The target was UPF0102 protein HND50_14805 from Calditrichota bacterium.

Target sequence: MGNKTANQVLGKKGEQLAKKYLEQAGHNIIAENYRSGRSELDIISQKDSTVVVSEVKSFYSKPLGAAEFRVNKRKQQQIIKGVYGFLSENPKYEGQDVRLDVIVVDFSSYPANITHHQSAFYDDGDY

Starting minibinder sequence: HKFTADKRREIIRALARALGLDREKIRELLEEGAAKGKSMADTVQALLNMVKEYARKNGEEVKFDDEEDFRILFVIVIELVFDDE

Backbone model:
């Protein structure tokens, strides 16, 4: 009921702030909420010759000791699968380095506190 | 009886508007609170208290729920002051 509405607003506003942050940091935004199969990638951007896929996490009240930047393995696998889908569907980025970031947007303060965790996870290539 | 989340949101937004709590006023209050070391949650609680007092003084028969209405007001504040456009 009310919790679902708050999470939806936080997610949307957090993505808007993360996009602005990336633009101000020199990223060119390629896509937002990109769908490939069952995966959805929050923000895809490019800086220099690197494609950056950013997962956005938002909150306005955080428990003490919580690791807000952590993305569980199942979600990591979904994101990685989505990245392969994106590259397949957009061959002009083939051959570029790909970086997987997490952006945390903390609405508990004003202005919102944004923390950018570059290279937060990667395809470990477990073969 | 219970109002839906959407109806409660409408009521709280209308009361806040009647109090003159637009984007610029809420930003001012958030900046003032931050300068005094208050969290955004502290300021939103103060705003909720103002809304409740306004409703009481103006004979509004609104039964507030502290936890639910705090969350609703917090969302309204986020929508107003963190809008990109």
């Amino acid at each position: 009921m009310g919790n679902k509405t708050a999470n939806q607003v936080l997610g949307k506003k957090g993505e808007q702030l993360a996009k602005k942050y990336l633009e101000q940091a020199g990223h060119n935004i390629i896509a937002e909420n990109y769908r490939s199969g069952r995966s959805e990638l929050d923000i895809i951007s490019q800086k220099d010759s690197t494609v950056v896929v950013s997962e956005v996490k938002s909150f306005y009240s955080k428990p003490l000791g919580a690791a807000e930047f952590r993305v569980n393995k199942r979600k990591q696998q979904q994101i990685i699968k989505g990245v392969y889908g994106f590259l397949s569907e957009n061959p002009k980025y083939e051959g570029q380095d790909v970086r997987l970031d997490v952006i945390v947007v903390d609405f508990s303060s004003y202005p919102a506190n944004i923390t950018h965790h570059q290279s937060a996870f990667y395809d470990d290539g477990d073969y | 009886h219970k109002f839906t989340a959407d109806k409660r949101r409408e009521i709280i937004r209308a009361l806040a508007r009647a109090l003159g709590l637009d984007r610029e006023k809420i930003r001012e209050l958030l900046e003032e609170g931050a300068a005094k070391g208050k969290s955004m949650a502290d300021t939103v609680q103060a705003l909720l208290n103002m809304v409740k007092e306004y409703a009481r003084k103006n004979g509004e028969e609104v039964k507030f729920d502290d936890e639910e209405d705090f969350r609703i007001l917090f969302v309204i504040v986020i929508e107003l002051v963190f809008d990109d456009e």

Nothing here was measured in an experiment: all structures and effects on binding are computational predictions.

The first design carried the swap D84E and was about as good a predicted binder as the starting one. In the loop at the binder's C-terminal end, D84 had formed a salt bridge with target K20. Glutamate kept the charge but, one carbon longer, only grazed that lysine, and binder M40 also stopped packing against target S108. Neither contact seemed essential, and the starting design remained the incumbent.

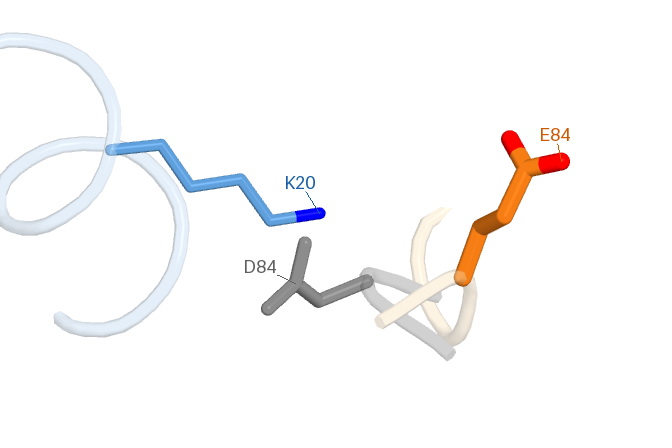
D84E beside target K20, with the old side chain in gray, the new one in orange and target residues in blue. Here and below, any dashes link polar atoms that lie close in one sampled model; the text counts only contacts that most of the models share.

M40Q with I78A gave a poorer predicted binder. M40, in the binder's third helix, had rested on target S108 and S109 and shared a backbone hydrogen bond with S108. I78, in the fourth helix, had packed against target L10, K13 and F107. The variant could not be placed reliably on the target. Alanine probably left a hydrophobic gap, though the more polar glutamine could also have contributed.

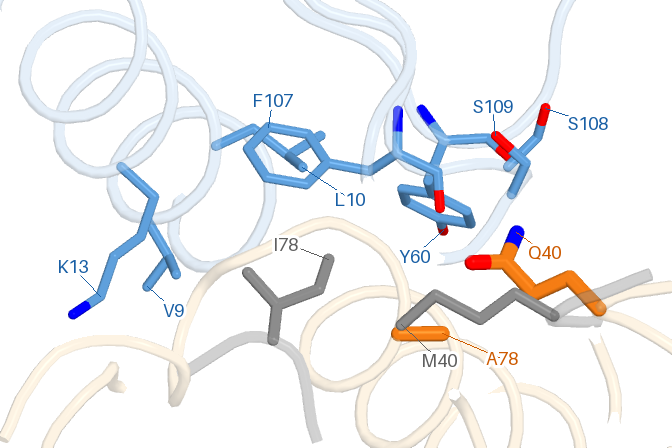
M40Q and I78A laid onto the earlier design's pose, with target L10, K13, F107, S108 and S109.

Pairing E68Q with I78T was computed to be unfavorable, and the binding arrangement became uncertain. Binder E68, in the fourth helix, had only brushed target M1, so I78T was the likelier cause. Threonine branches like isoleucine, but it is smaller and carries a hydroxyl, an awkward match for the nonpolar surfaces of target L10 and F107.

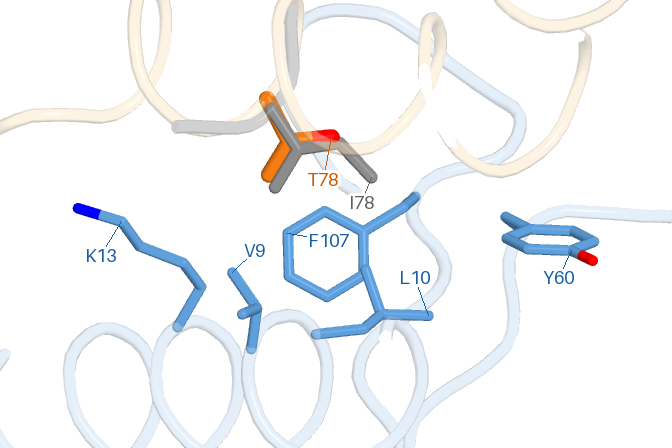
I78T near target V9, L10, K13, Y60 and F107.

The design with I78M and F82I was a poorer predicted binder, with no dependable model of the complex. One turn along from I78, binder F82 had spread its ring across target L17, F107, Y110 and A112. Both replacements were hydrophobic, which suggested that shape mattered too: methionine lacks isoleucine's branch, and isoleucine lacks a flat ring. Their effects could not be separated.

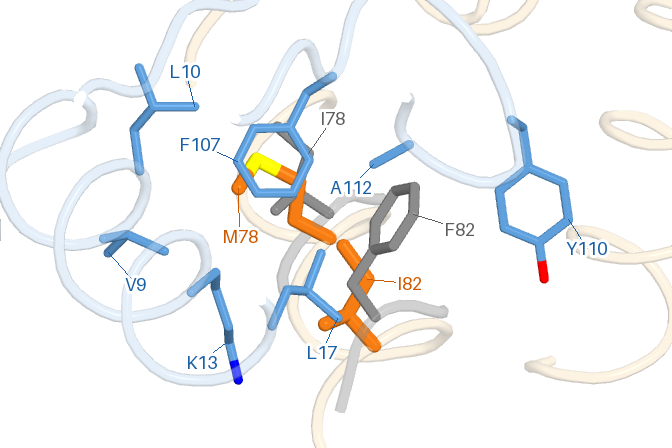
I78M and F82I among target L10, K13, L17, F107, Y110 and A112.

Combining R71T with D84E left predicted binding essentially unchanged. Binder R71, in the fourth helix, had hydrogen-bonded to target N3, whereas threonine just reached target A6. E84 again gave up the salt bridge, lying loosely by target K13, Q16 and K20. These two polar contacts appeared to add little, perhaps because water competes well for such groups. The incumbent stayed.

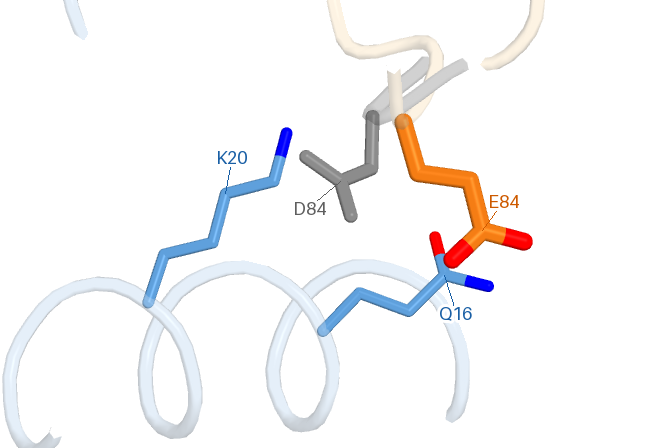
D84E beside target Q16 and K20.

A34W and D83S together were computed to be unfavorable. A34, in the binder's second helix, had made marginal contact with target Y110, and D83, in the terminal loop, had formed a salt bridge with target K13. No trustworthy placement emerged. Tryptophan may have been too bulky beside the target loop, serine's lack of charge may have mattered, or both.

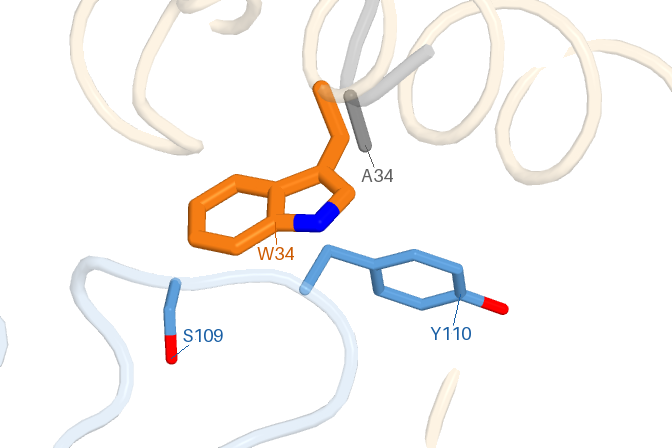
A34W next to target S109 and Y110.

A34T with M40T produced a better predicted binder, which became the incumbent. Where alanine had only skimmed target Y110, T34 hydrogen-bonded to its backbone and packed against target S109. T40 kept methionine's backbone bond and packing with target S108, lost the packing on S109, and added hydrogen bonds to the backbone of target F107, S108 and S109. Binder R27 also came to rest on Y110.

A loop often leaves backbone groups without partners, and threonine can satisfy them with a hydroxyl on a short, fairly rigid side chain. That plausibly explained the gain, although neither swap was tested alone.

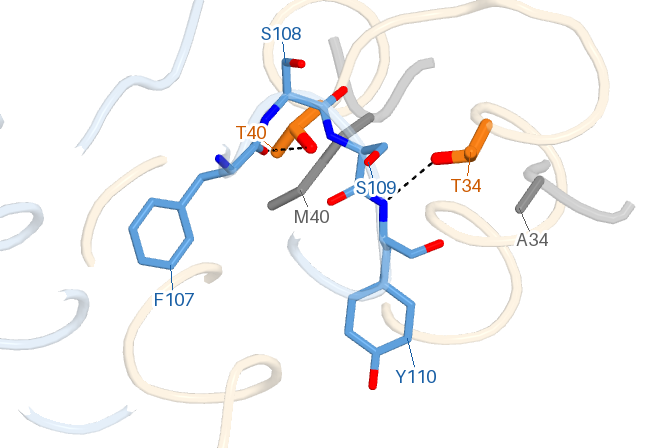
A34T and M40T along target F107, S108, S109 and Y110.

Made on this new incumbent, T40Y with F82V was computed to be strongly unfavorable, and the binder's position could no longer be assigned with confidence. Tyrosine has a hydroxyl, but holds it much too far out to copy T40's bonds to the target backbone. Valine offers far less surface than the ring that had covered target F107, Y110 and A112. Either change could have been costly.

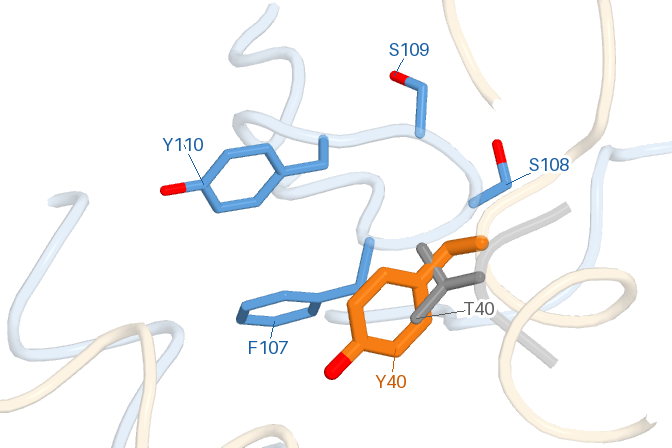
T40Y near target F107, S108, S109 and Y110.

R27W alone made a far poorer predicted binder. From the binder's second helix, arginine had lain against target Y110, and with tryptophan there was no reliable model of the complex. A flexible, positively charged side chain may suit the tyrosine better than a rigid double ring. Lost contact alone did not explain so large a drop, since the starting design had managed without that packing.

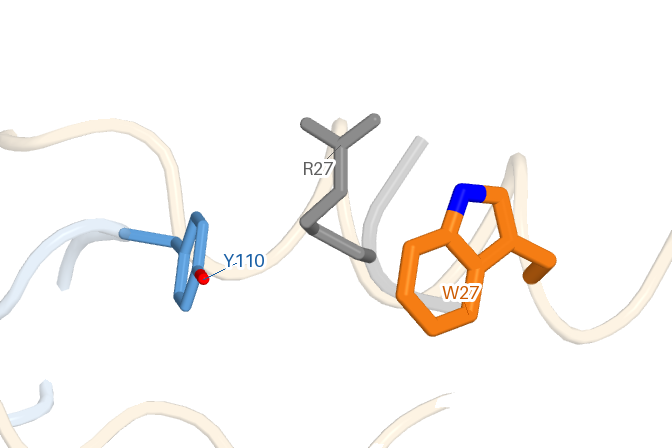
R27W laid onto the earlier design's pose, beside target Y110.

The computed effect of R27F plus E31V was strongly unfavorable. Binder R27 and E31, one turn apart, had both packed against target Y110, and the variant had no convincing placement. Long charged side chains can lay their carbon stems against a ring while their tips stay in water, which phenylalanine and valine cannot imitate. The result echoed R27W, though valine's weak preference for helices offered another explanation.

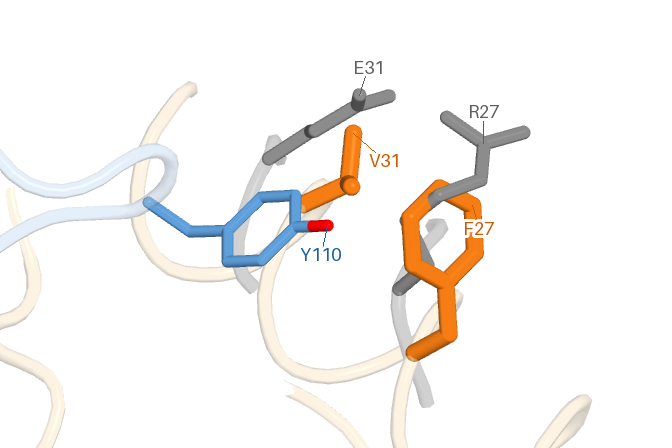
R27F and E31V around target Y110.

With T34N and T40M, the design was a much poorer predicted binder whose position on the target was unresolved. Both hydroxyls that had bonded to the backbone of the target's F107 to Y110 loop were gone. Methionine had been workable at binder position 40 in the starting design, which cast some suspicion on asparagine: it can hydrogen-bond, but with a different reach and geometry from threonine.

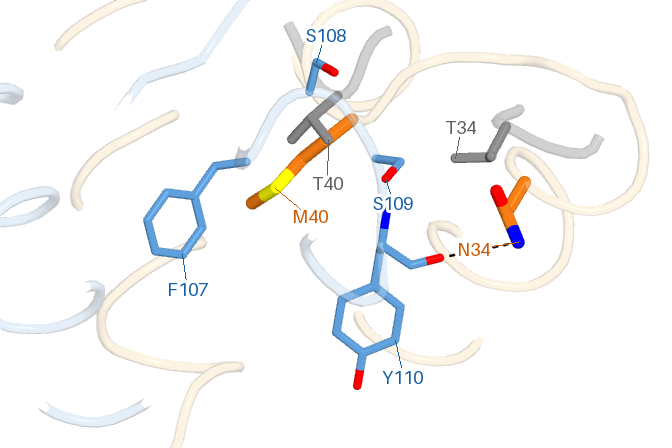
T34N and T40M facing target F107, S108, S109 and Y110.

T34D together with E79G was computed to be very unfavorable, yielding no credible bound arrangement. Aspartate normally cannot donate a hydrogen bond and lacks threonine's methyl group, so it may have replaced neither T34's bond to target Y110 nor its packing on target S109. Glycine removed the side chain that had lain on target V9 and may also have loosened the binder's fourth helix.

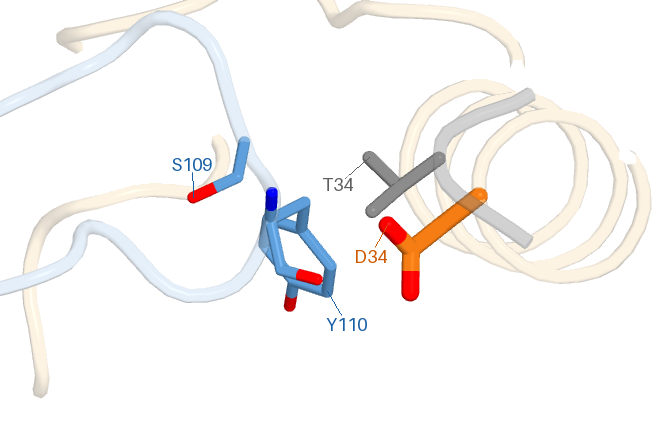
T34D beside target S109 and Y110.

A far poorer predicted binder came from R27P and L30A. Both binder residues had packed against target Y110, and after the swaps the complex could not be modelled with confidence. Proline breaks a helix's backbone hydrogen bonding, while alanine removes most of leucine's surface. The design may therefore have damaged both the second helix and the support it gave the tyrosine.

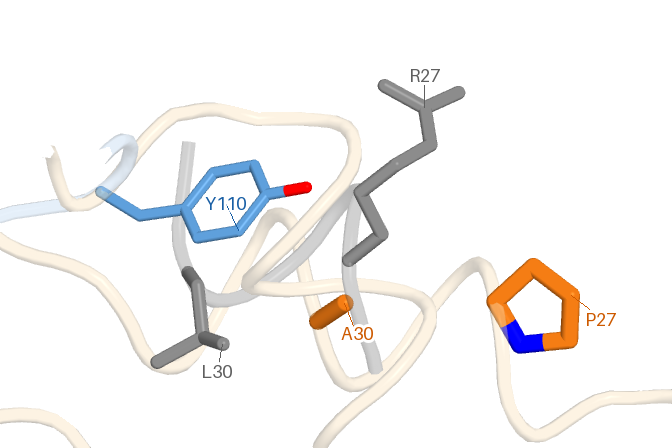
R27P and L30A laid onto the earlier design's pose, with target Y110.

F82L with D84T was also computed to be strongly unfavorable, leaving the binder's placement in doubt. In the incumbent, D84 had only skirted target Q16, L17 and K20, whereas F82 had packed against target F107, Y110 and A112. Loss of the ring was the likelier cause. Isoleucine, valine and leucine at binder position 82 had each appeared in a poorer predicted binder, though always alongside another swap.

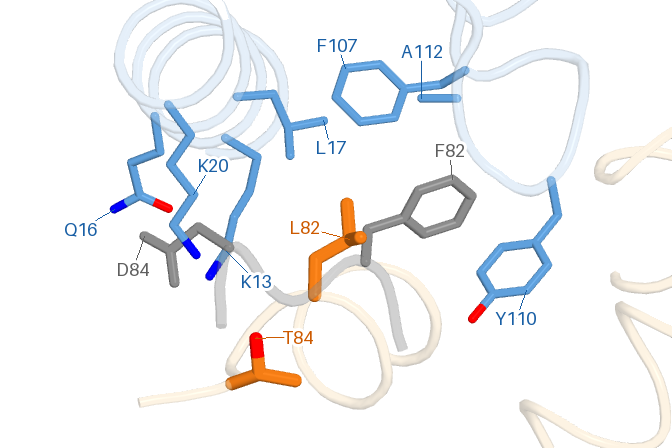
F82L and D84T with target K13, Q16, L17, K20, F107, Y110 and A112.

The design carrying V75A and F82Y was a better predicted binder and took over as the incumbent. In the binder's fourth helix, A75 still packed against target A6 and V9, as valine had. Y82 preserved the ring's contacts with target F107, Y110 and A112, reached target L17 and added a hydrogen bond to the backbone of A112.

Elsewhere, binder D84 regained its salt bridge with target K20, while binder R27, T34 and T40 each lost a contact with the target loop. Keeping the ring and adding a polar anchor was a plausible source of the gain, but alanine's strong preference for helices could also have helped.

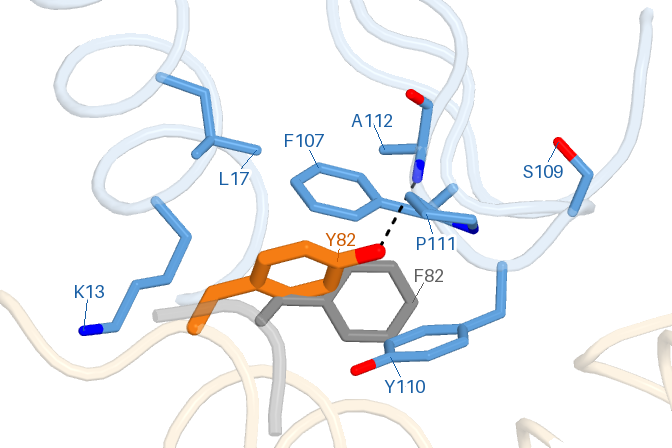
F82Y among target K13, L17, F107, Y110, P111 and A112.

On that background, V81L was computed to be unfavorable. Leucine packed against target Y110 from the fourth helix, as valine had, but neighboring binder Y82 lost its packing on target Y110 and A112. The extra bulk apparently disturbed the fit next door, showing how a conservative swap can keep its own contact and still carry a cost.

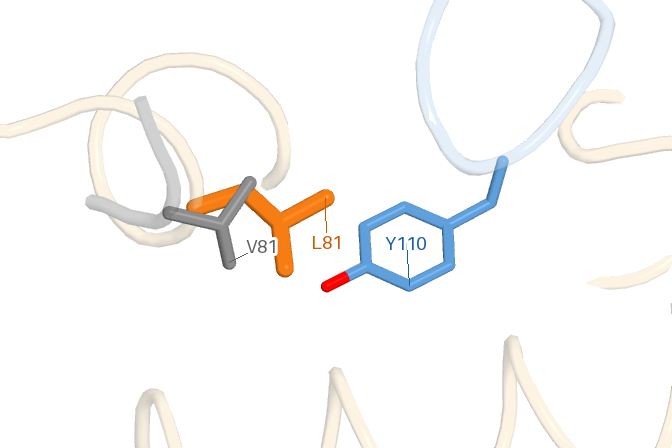
V81L against target Y110.

F74M yielded a better predicted binder and was carried forward. In the incumbent's fourth helix, F74 had packed against target L10 and Y60, while methionine kept only Y60. However, binder R27 now packed against and hydrogen-bonded to target Y110, and binder T40 recovered its bond to the backbone of target F107. The local contacts did not explain the gain, but a slimmer, more flexible side chain may have let the whole binder settle better.

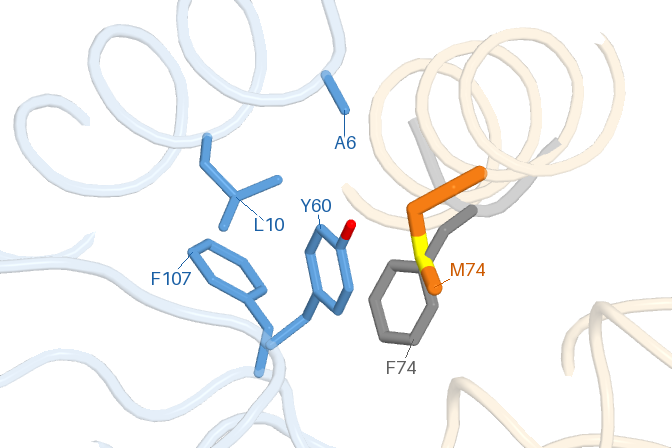
F74M near target A6, L10, Y60 and F107.

R71D was computed to be favorable, and this design became the incumbent. By then binder R71 made only glancing contact with target A6 and Y60. Aspartate packed against target T5 and A6 and hydrogen-bonded to the backbone of A6. That residue lies at the start of a target helix, where unpaired backbone NH groups welcome a negative charge. Such helix capping would also explain why neutral threonine, in its earlier pairing, had brought no gain.

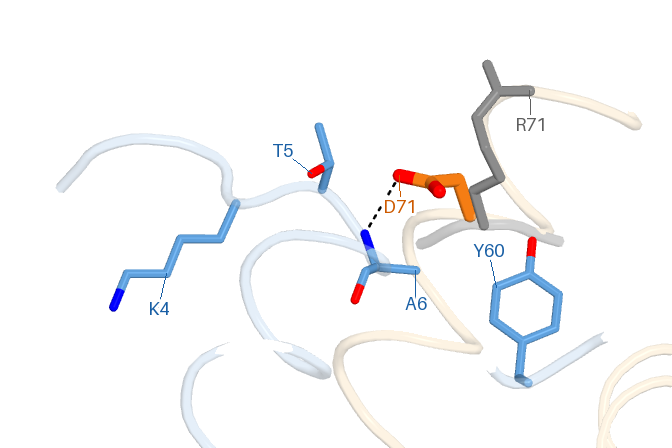
R71D beside target K4, T5, A6 and Y60.

L30F with E79A gave a poorer predicted binder. Phenylalanine packed against target Y110 as leucine had, but binder R27 lost its hydrogen bond to that tyrosine. E79 had lain against target K13, whereas alanine scarcely reached it or target V9. Binder D71 gained contacts with target G2, N3 and T5, which evidently did not compensate. Crowding around Y110 or loss of the acid beside K13 could have been responsible.

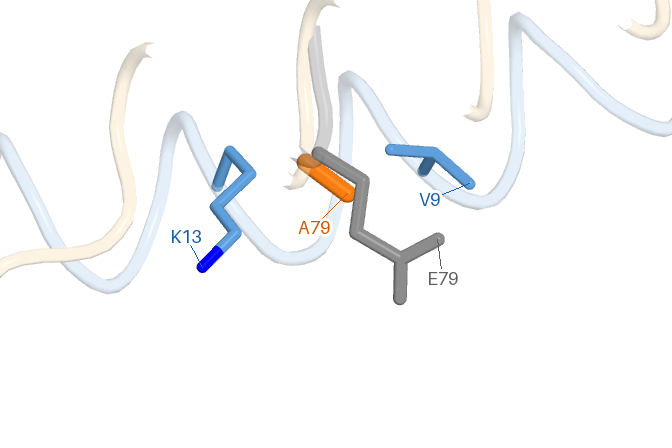
E79A near target V9 and K13.

The best design overall was the incumbent established by R71D, carrying A34T, M40T, R71D, F74M, V75A and F82Y. It was a far better predicted binder than the starting design, with a confidently modelled interface.

Final sequence: HKFTADKRREIIRALARALGLDREKIRELLEEGTAKGKSTADTVQALLNMVKEYARKNGEEVKFDDEEDFDILMAIVIELVYDDE

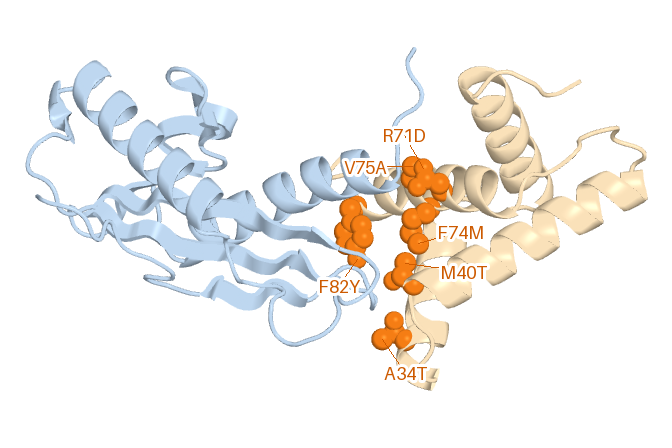
The final complex, with the target in pale blue, the binder in pale orange and side chains that differ from the start as orange spheres.

The predictions favored a closely fitted hydrophobic center, with polar side chains around it bonding to the target's backbone. At that center, they favored isoleucine at binder position 78, against target V9, L10, K13 and F107, and an aromatic ring at 82, against target L17, F107, Y110 and A112. Tyrosine there also bonded to the A112 backbone. Nearby, methionine was preferred to phenylalanine at binder position 74, and alanine sufficed at 75.

Along the target loop from F107 to Y110, the models favored threonines at binder positions 34 and 40, with binder R27, L30, E31 and V81 surrounding Y110. At the start of the target's first helix, they favored aspartate at binder position 71. Binder E79 was retained beside target K13, while the salt bridge from binder D84 to target K20 appeared dispensable.

The predictions argued against aromatic residues at binder position 27 and extra bulk at 81. On the weaker evidence of paired swaps, they also argued against shrinking or reshaping I78, removing the ring at 82, replacing the two threonines, and putting proline or glycine in the contacting helices.